Researcher: How does an antibody grip a surface that mixes exposed aromatic rings with lysines and arginines, offering both nonpolar packing and charge pairing? That is the problem posed by this site on RlpA, an endolytic peptidoglycan transglycosylase from Legionella.

The target sequence is: MRIAIKTMHCFVITGLLLSLTACMKTKHQAHEPASYKVRGKVYTPLRSAKGYKARGLATFYGKRFHHRKTSNGERYNMYSMTAAHPTLPFNTRLRVRNLKNGRTVVVRINDRGPFYSTRLIDLSYAAASRLGITSSSMVEIQALS

The starting antibody Fv is: VH: QVQLVQSGAEVKKPGSSVKVSCKASGGTLNDFPVSWVRQAPGQGLEWMGWIFAMLDFTNYAQKFQGRVIITADESSNTAYMELNSLKSEDTAVYYCAKEFLKEPDDDDDDDTEYDVIWGQGTMVTVSS VL: DIVLTQTPLSLPVSLGDQASISCRSSQSELDDYVYDWLHWYLQKPGQSPKLLIYKISNRASGVPDRFSGSGSGTDFTLKISRVEAEDLGVYFCSQDGYSDTLTFGAGTKLELK

Structure prediction before any mutation:
């Protein structure tokens, strides 16, 4: 029962939990409309990642983004196994396979992007390091749930 | 404040190798990338590559791929750049540079403060 | 690969003059990830480069307010409102690319007339 407290009731949060209102600050979720625009291009987040599989070019976040807020309200930590994708739901777990060398990792989507680009996904430094991606590489991404 | 001290000048013959060291004091080298940059006499600055020691992760400029090896030793707080198969065109001053990106306040996502500290440079002369 | 084009390559001045140095990037402004990481360095004779301006317009620690940076997209400018003798040397712009590759302009030598 302890963990369930932080579900959709944690804040309204209400009910028996108002007196617990020091409840853990829930990770800020971006309020995601059905679609959003970046520089005139419309992006529509998926309702589900189930069955998602795609191939495309991966790069990684530059060092300048370390500590900046991500789209889901976290801060980018270059040591964490995370990634940006324009439309996969936040917290989607992806298996990422580097098609050049066969290495794989699992990342969690916590950001939006890349935008206005031919790139499929932007990886954290840690994920890129484990995959052996020093500039860019073709990858296959596959949602795990 | 972090300071970077490089190894002394070297004179090398063509075909040999050189390994330049870059020792940090007043802070660690391994928590953010360290770049190597060279400057031929009377010329501009040319990036050679970087190392992120904490992740054991390196990236090299395409021009130097296969000839340069950048490493770091956390215990001595020292980065190294090794350049193999030296030619006269490799005569240059070689610099290490460490970038710093200050963490913002928890609630403020404005500009993070940024700085770069350079070593004093190491002259490498390649002559027959 | 980014190309940074600096103009002029040599800028003769008298002390007290205003100076202006241009840096043009081959990078398109459509990719926000790279374009605001444009920096300016000063290299005095016999010294290593020192950071003056980071991220287009921010002065590094200890840099006098007579130095200012501006620009957007592909066009960037460093200005010195009143040149002092200690400002003489070679100015480089730099820009980070994808995967934190680094590019420098060819330099602008600020020298006395």
């Amino acid at each position: 029962m302890r963990i369930a407290i932080k579900t959709m009731h944690c804040f309204v949060i209400t009910g028996l939990l108002l007196s617990l209102t020091a409840c853990m600050k829930t990770k800020h979720q971006a309020h995601e409309p059905a679609s959003y625009k970046v520089r005139g291009k419309v992006y529509t987040p998926l309702r589900s990642a189930k069955g998602y599989k795609a191939r495309g070019l991966a790069t990684f976040y530059g060092k300048r983004f370390h500590h900046r807020k991500t789209s889901n309200g976290e801060r980018y930590n270059m040591y964490s196994m995370t990634a940006a994708h324009p439309t996969l739901p936040f917290n989607t777990r992806l298996r990422v396979r580097n098609l050049k060398n066969g290495r794989t990792v699992v990342v969690r989507i916590n950001d939006r992007g890349p935008f206005y680009s031919t790139r499929l996904i932007d990886l954290s430094y840690a994920a890129a390091s484990r995959l052996g991606i020093t500039s860019s590489s073709m990858v296959e991404i596959q949602a795990l749930s | 404040q972090v300071q970077l001290v490089q190894s002394g000048a070297e004179v090398k013959k063509p075909g040999s190798s050189v390994k330049v060291s870059c020792k940090a004091s007043g802070g660690t080298l391994n928590d953010f990338p360290v770049s190597w940059v060279r400057q031929a006499p009377g010329q501009g600055l040319e990036w050679m590559g970087w190392i992120f020691a904490m992740l054991d992760f390196t990236n090299y400029a395409q021009k130097f791929q296969g000839r340069v090896i950048i490493t770091a030793d956390e215990s001595s707080n020292t980065a190294y750049m090794e350049l193999n198969s030296l030619k006269s065109e490799d005569t240059a001053v070689y610099y290490c540079a460490k970038e710093f990106l200050k963490e913002p306040d928890d609630d403020d996502d404005d500009d993070t403060e940024y700085d770069v500290i350079w070593g004093q440079g190491t002259m490498v002369t390649v002559s027959s | 690969d980014i190309v940074l084009t600096q103009t002029p390559l040599s800028l003769p001045v008298s002390l007290g003059d205003q100076a202006s140095i241009s840096c043009r990037s081959s990078q398109s402004e459509l990719d926000d990830y790279v374009y605001d990481w444009l920096h300016w360095y000063l290299q005095k004779p016999g010294q290593s480069p020192k950071l003056l301006i980071y991220k287009i317009s921010n002065r590094a620690s200890g840099v006098p307010d007579r130095f200012s940076g501006s620009g957007s997209g592909t066009d960037f400018t460093l200005k010195i409102s009143r040149v002092e003798a200690e400002d003489l040397g070679v100015y480089f712009c730099s820009q980070d690319g994808y995967s934190d590759t680094l590019t420098f302009g060819a330099g602008t030598k600020l020298e006395l007339k």

Modeller: All structures and binding effects here come from prediction, not laboratory measurement. Numbering runs sequentially along each chain. Antibody residues carry HC or LC, for heavy or light chain; unprefixed residues are the target's.

Researcher: Should LC D96E/D100Y, in CDR-L3, be avoided?

Modeller: Yes, predicted binding drops sharply. In the starting design, LC D96 only grazes K63, while LC D100 lies against G62, K63 and Y125, hydrogen bonding to Y125 and the K63 backbone. The variant has no reliable pose. Tyrosine may be too bulky there, though the substitutions aren't tested separately.

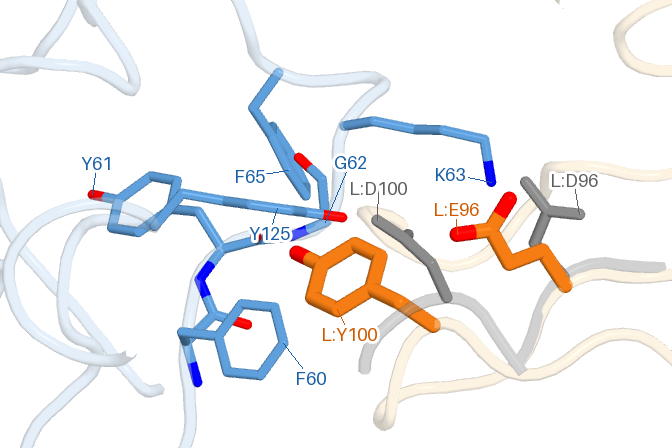
LC D96E/D100Y overlaid on the earlier pose near K63 and Y125, with old side chains gray, new ones orange and target residues blue. Dashes in these pictures mark polar contacts in a single prediction; a bond that most other predictions lack is treated as absent in the text.

Researcher: If HC F57M/N59L and LC Y35W were adopted, would they be worth keeping?

Modeller: No, predicted binding declines steeply. In CDR-H2, HC F57 covers F60, Y125, A128, S129, I133 and T134, and HC N59 hydrogen bonds to the T134 backbone. LC Y35, in CDR-L1, has no lasting contact. No dependable pose emerges, plausibly because methionine lacks the flat ring and leucine the polar amide.

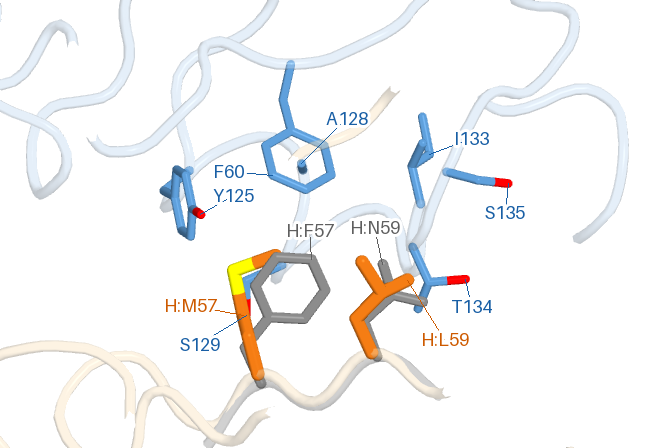
HC F57M/N59L overlaid on the earlier pose near F60, Y125 and T134.

Researcher: Would HC P33H with LC D96V/S99F make the binder better?

Modeller: Probably, yes; it is predicted to improve and becomes the running best. In CDR-H1, HC H33 keeps proline's packing on K63 and Y125 and adds hydrogen bonds to both. LC V96 now rests against K63. LC F99 gives up serine's hydrogen bond to the S135 backbone but reaches T59 alongside F60 and S135. Any of these could contribute.

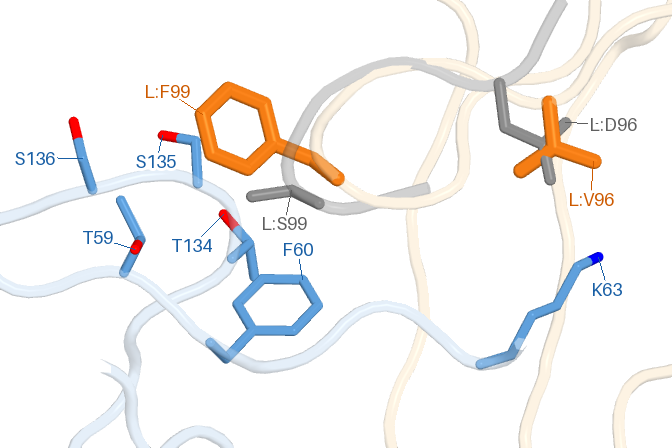
LC D96V/S99F beside T59, F60, K63 and S135.

Researcher: Would it bind better or worse after HC D31W and LC D32Y?

Modeller: Far worse, the predictions say. In CDR-H1, HC D31 hydrogen bonds through its backbone to Y79; in CDR-L1, LC D32 bonds to the F115 backbone. The variant's placement is uncertain. Replacing small acids with large rings may crowd the site and weaken attraction to a basic target.

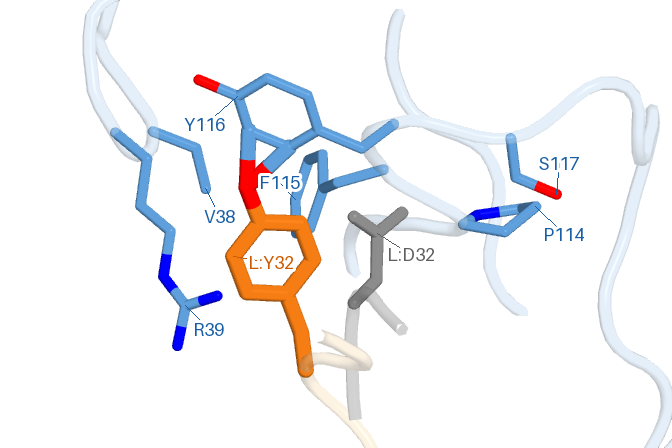
LC D32Y near R39 and F115.

Researcher: Suppose the running best acquires HC E103Q/P104Y, in CDR-H3. Which way would binding move?

Modeller: Probably nowhere; the prediction stays flat, so neither is kept. HC Q103 touches H67 as glutamate does, suggesting that contact needs no charge. HC Y104 loses proline's contact with H67, and the salt bridge to R75 passes from HC D110 to HC D109.

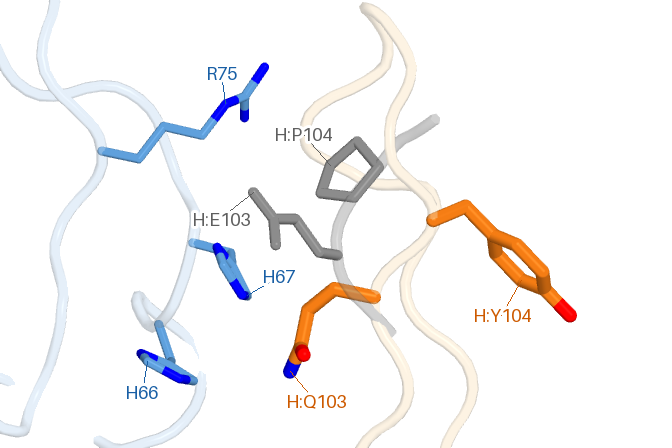
HC E103Q/P104Y near H67 and R75.

Researcher: Which direction does affinity move with LC D32S/F99L?

Modeller: Steeply downward in the prediction, with no trustworthy pose. Serine removes the acid that bonds to the F115 backbone, and leucine removes the ring lying on T59, F60 and S135. Either loss could be responsible.

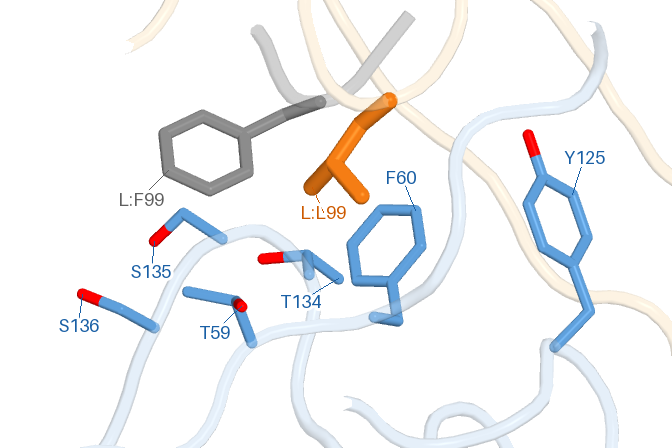
LC F99L overlaid on the earlier pose near T59, F60 and S135.

Researcher: Should HC T58N with LC W37E/F99N be avoided?

Modeller: Yes, modelled binding falls a long way. In CDR-H2, HC residue 58 only brushes T134 either way. Framework LC W37 leans on K63 and R64; glutamate loses K63 but forms salt bridges with R64 and R68. LC N99 retains only F60. The new charge pairs apparently cannot replace the aromatic packing.

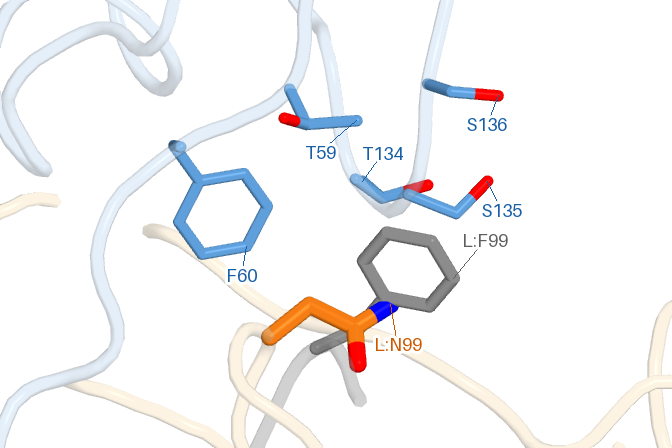
LC F99N near T59, F60 and S135.

Researcher: If HC L55I/F57T were adopted, would they be worth keeping?

Modeller: No, expected binding declines greatly, and no convincing pose forms. In CDR-H2, HC L55 fits against Y79, Y125 and A126, its backbone bonding to S129. Isoleucine branches nearer the backbone and may fit poorly, while threonine probably cannot span the patch under HC F57.

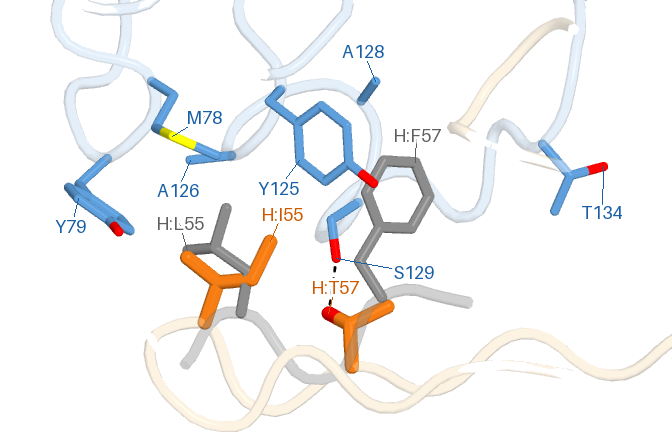
HC L55I/F57T near Y79, Y125 and S129.

Researcher: Would LC F99G/D100G make the binder better?

Modeller: Probably not; the prediction is far worse and the pose unresolved. Glycines remove the ring on F60 and the acid beside K63 and Y125, and may also loosen CDR-L3.

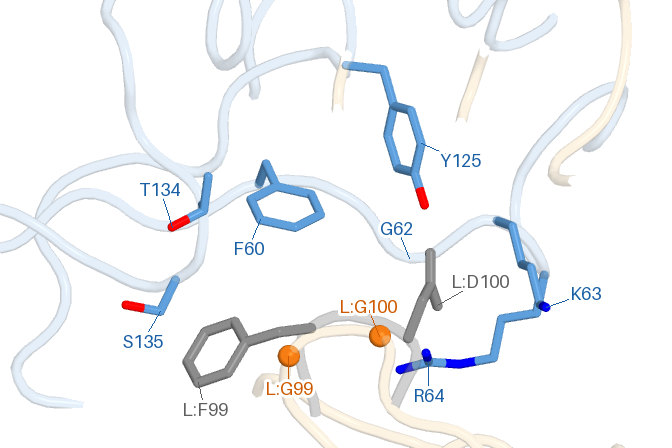
LC F99G/D100G overlaid on the earlier pose near F60, K63 and Y125.

Researcher: Would it bind better or worse after HC N30S/E103L?

Modeller: Better, by prediction, and this becomes the running best. HC residue 30, in CDR-H1, makes no persistent contact before or after. HC L103 still meets H67, and the HC D109 backbone gains a hydrogen bond to that residue. Leucine may suit the histidine ring better than glutamate or glutamine, but its effect isn't isolated.

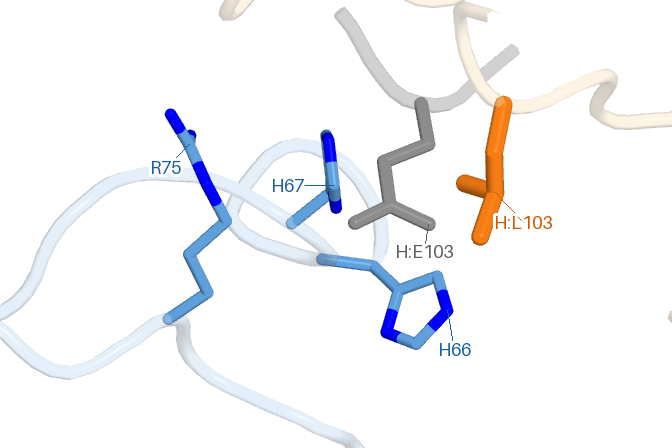
HC E103L near H66 and H67.

Researcher: If the running best acquires HC F32N/N59S, which way would binding move?

Modeller: Downward, most likely. In CDR-H1, HC F32 packs against K63 and M78, which asparagine fails to do. Serine, perhaps too short, loses the HC N59 bond to the T134 backbone. The pose moves, and HC H33 loses its hydrogen bond to K63.

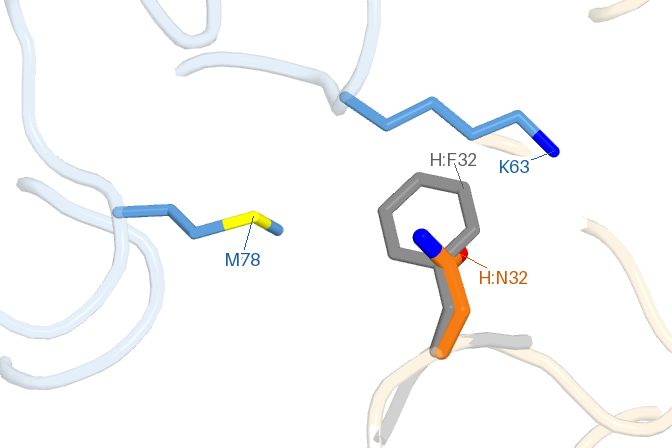
HC F32N near K63 and M78.

Researcher: Which direction does affinity move with HC M54R and LC T101I?

Modeller: Upward in the prediction, so both carry forward. In CDR-H2, HC R54 lies against Y79 as methionine does, and arginine can pair favorably with aromatic rings. LC residue 101, in CDR-L3, has no stable contact either way. The antibody repositions, with HC F32 trading K63 for H66. These contacts don't clearly explain the gain.

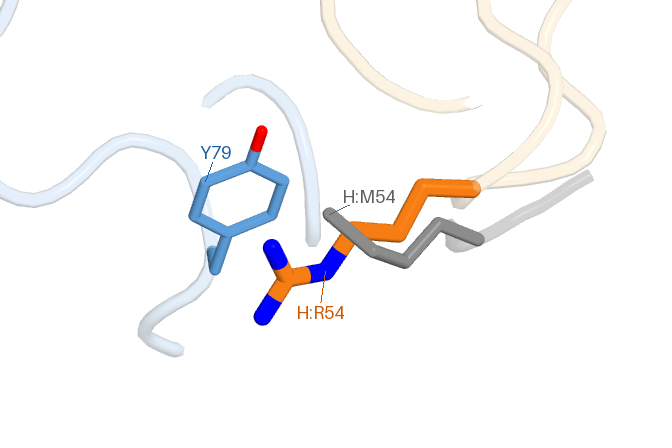
HC M54R beside Y79.

Researcher: Should HC D111Y with LC F99N be avoided?

Modeller: Yes, computed binding drops heavily. In CDR-H3, HC Y111 gains packing and a hydrogen bond at R64, where aspartate has no regular contact. But LC F99, by now touching T59, F60 and T134 through S136, gives way to an asparagine touching only F60. The pose changes, and HC F32 leaves H66 and M78. Losing the LC ring again seems costly.

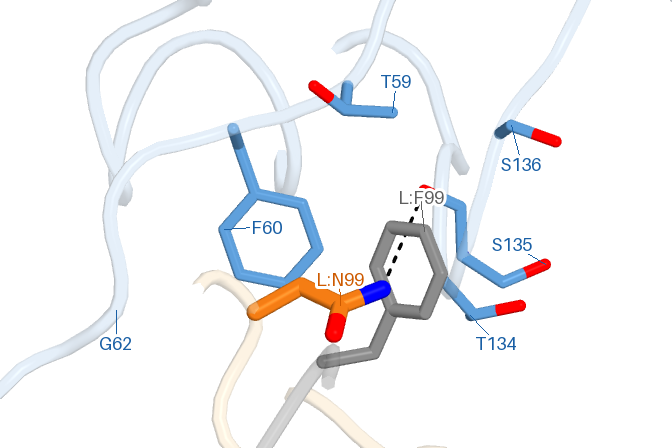
LC F99N near F60, T134 and S136.

Researcher: If HC L55Y and LC D36N were adopted, would they be worth keeping?

Modeller: No, predicted binding declines severely, leaving no credible pose. Tyrosine may overfill leucine's space among Y79, Y125 and A126. LC D36, in CDR-L1, has no consistent contact, although its charge could matter at a distance.

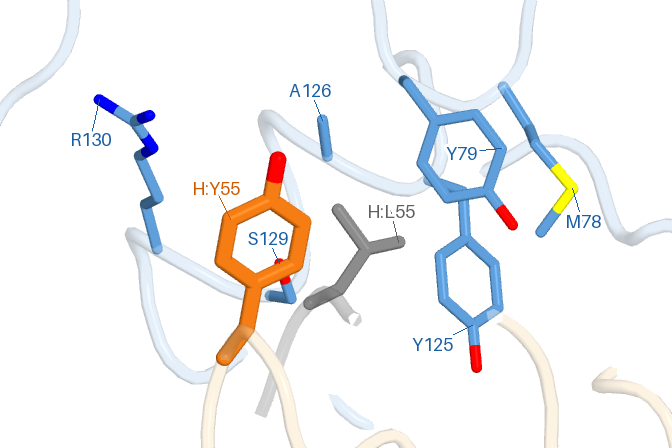
HC L55Y near Y79, Y125 and A126.

Researcher: Would LC D32V/D36Q make the binder better?

Modeller: Probably not; it looks far worse in the prediction. LC D32 forms a salt bridge with R39 in the running best, whereas valine merely skims L16. LC Q36, like the aspartate, makes no lasting contact. The antibody shifts, pulling HC F32 off H66 and M78. The lost negative charge may be the cause.

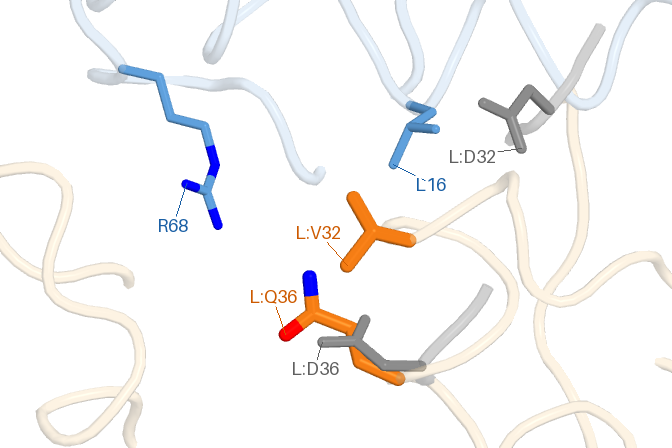
LC D32V/D36Q near L16 and R68, with the old binder overlaid on the new pose.

Researcher: Would it bind better or worse after HC F52V and LC Y33D?

Modeller: Better, as modelled, so both are kept, although both lose contacts. In CDR-H2, HC V52 retains Y125 but not phenylalanine's reach to M78 and Y79. In CDR-L1, LC D33 gives up tyrosine's packing on R64 and F65. In the shifted pose, the HC F32 backbone bonds to Y79 and HC D110 forms a salt bridge with R75. Extra room or added negative charge might explain the gain.

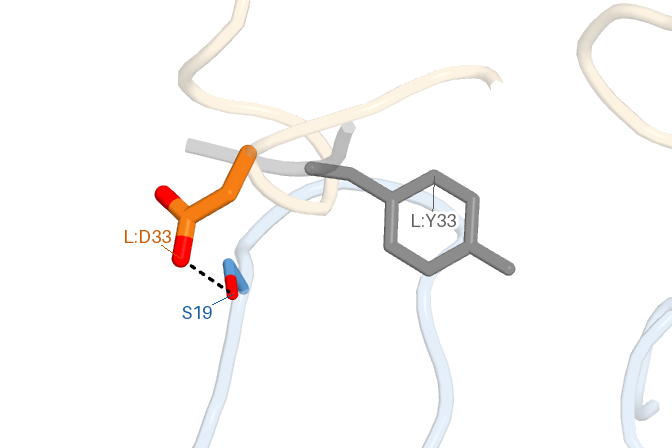
LC Y33D near S19, with the old binder overlaid on the new pose.

Researcher: Which design is best overall?

Modeller: That last one, combining HC N30S/P33H/F52V/M54R/E103L with LC Y33D/D96V/S99F/T101I. It has a confidently modelled interface and is predicted to bind far better than the start.

Its sequence is: VH: QVQLVQSGAEVKKPGSSVKVSCKASGGTLSDFHVSWVRQAPGQGLEWMGWIVARLDFTNYAQKFQGRVIITADESSNTAYMELNSLKSEDTAVYYCAKEFLKLPDDDDDDDTEYDVIWGQGTMVTVSS VL: DIVLTQTPLSLPVSLGDQASISCRSSQSELDDDVYDWLHWYLQKPGQSPKLLIYKISNRASGVPDRFSGSGSGTDFTLKISRVEAEDLGVYFCSQVGYFDILTFGAGTKLELK

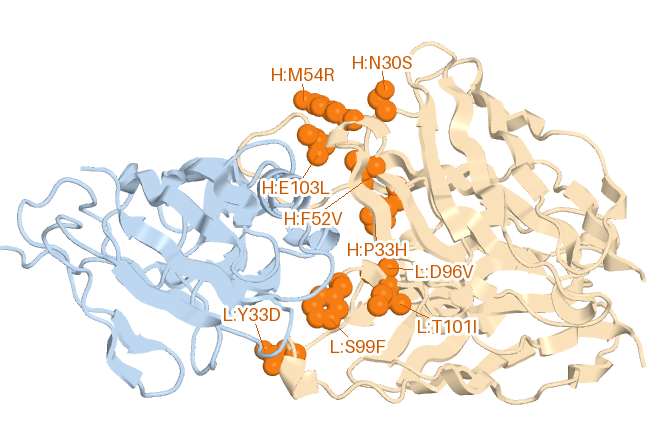
The final complex, with the target pale blue, the binder pale orange and side chains differing from the start as orange spheres.

Researcher: What does this target want from a binder?

Modeller: The predictions favor aromatic rings at HC F57 and LC F99 against F60 and its neighbors, at HC F32 against H66 and M78, and at LC W37 against K63 and R64. They favor leucine at HC 55 beside Y79 and Y125, and possibly at HC 103 beside H67.

Polar groups complete the modelled interface: HC H33 and LC D100 hydrogen bond to K63 and Y125, HC N59 bonds to the T134 backbone, and HC E99 and HC D110 pair with K63 and R75.

Every step changes several residues, so individual preferences remain inferences. Still, the predictions argue against replacing those rings, enlarging HC L55 or LC D100, and stripping the acids at LC 32 and LC 36.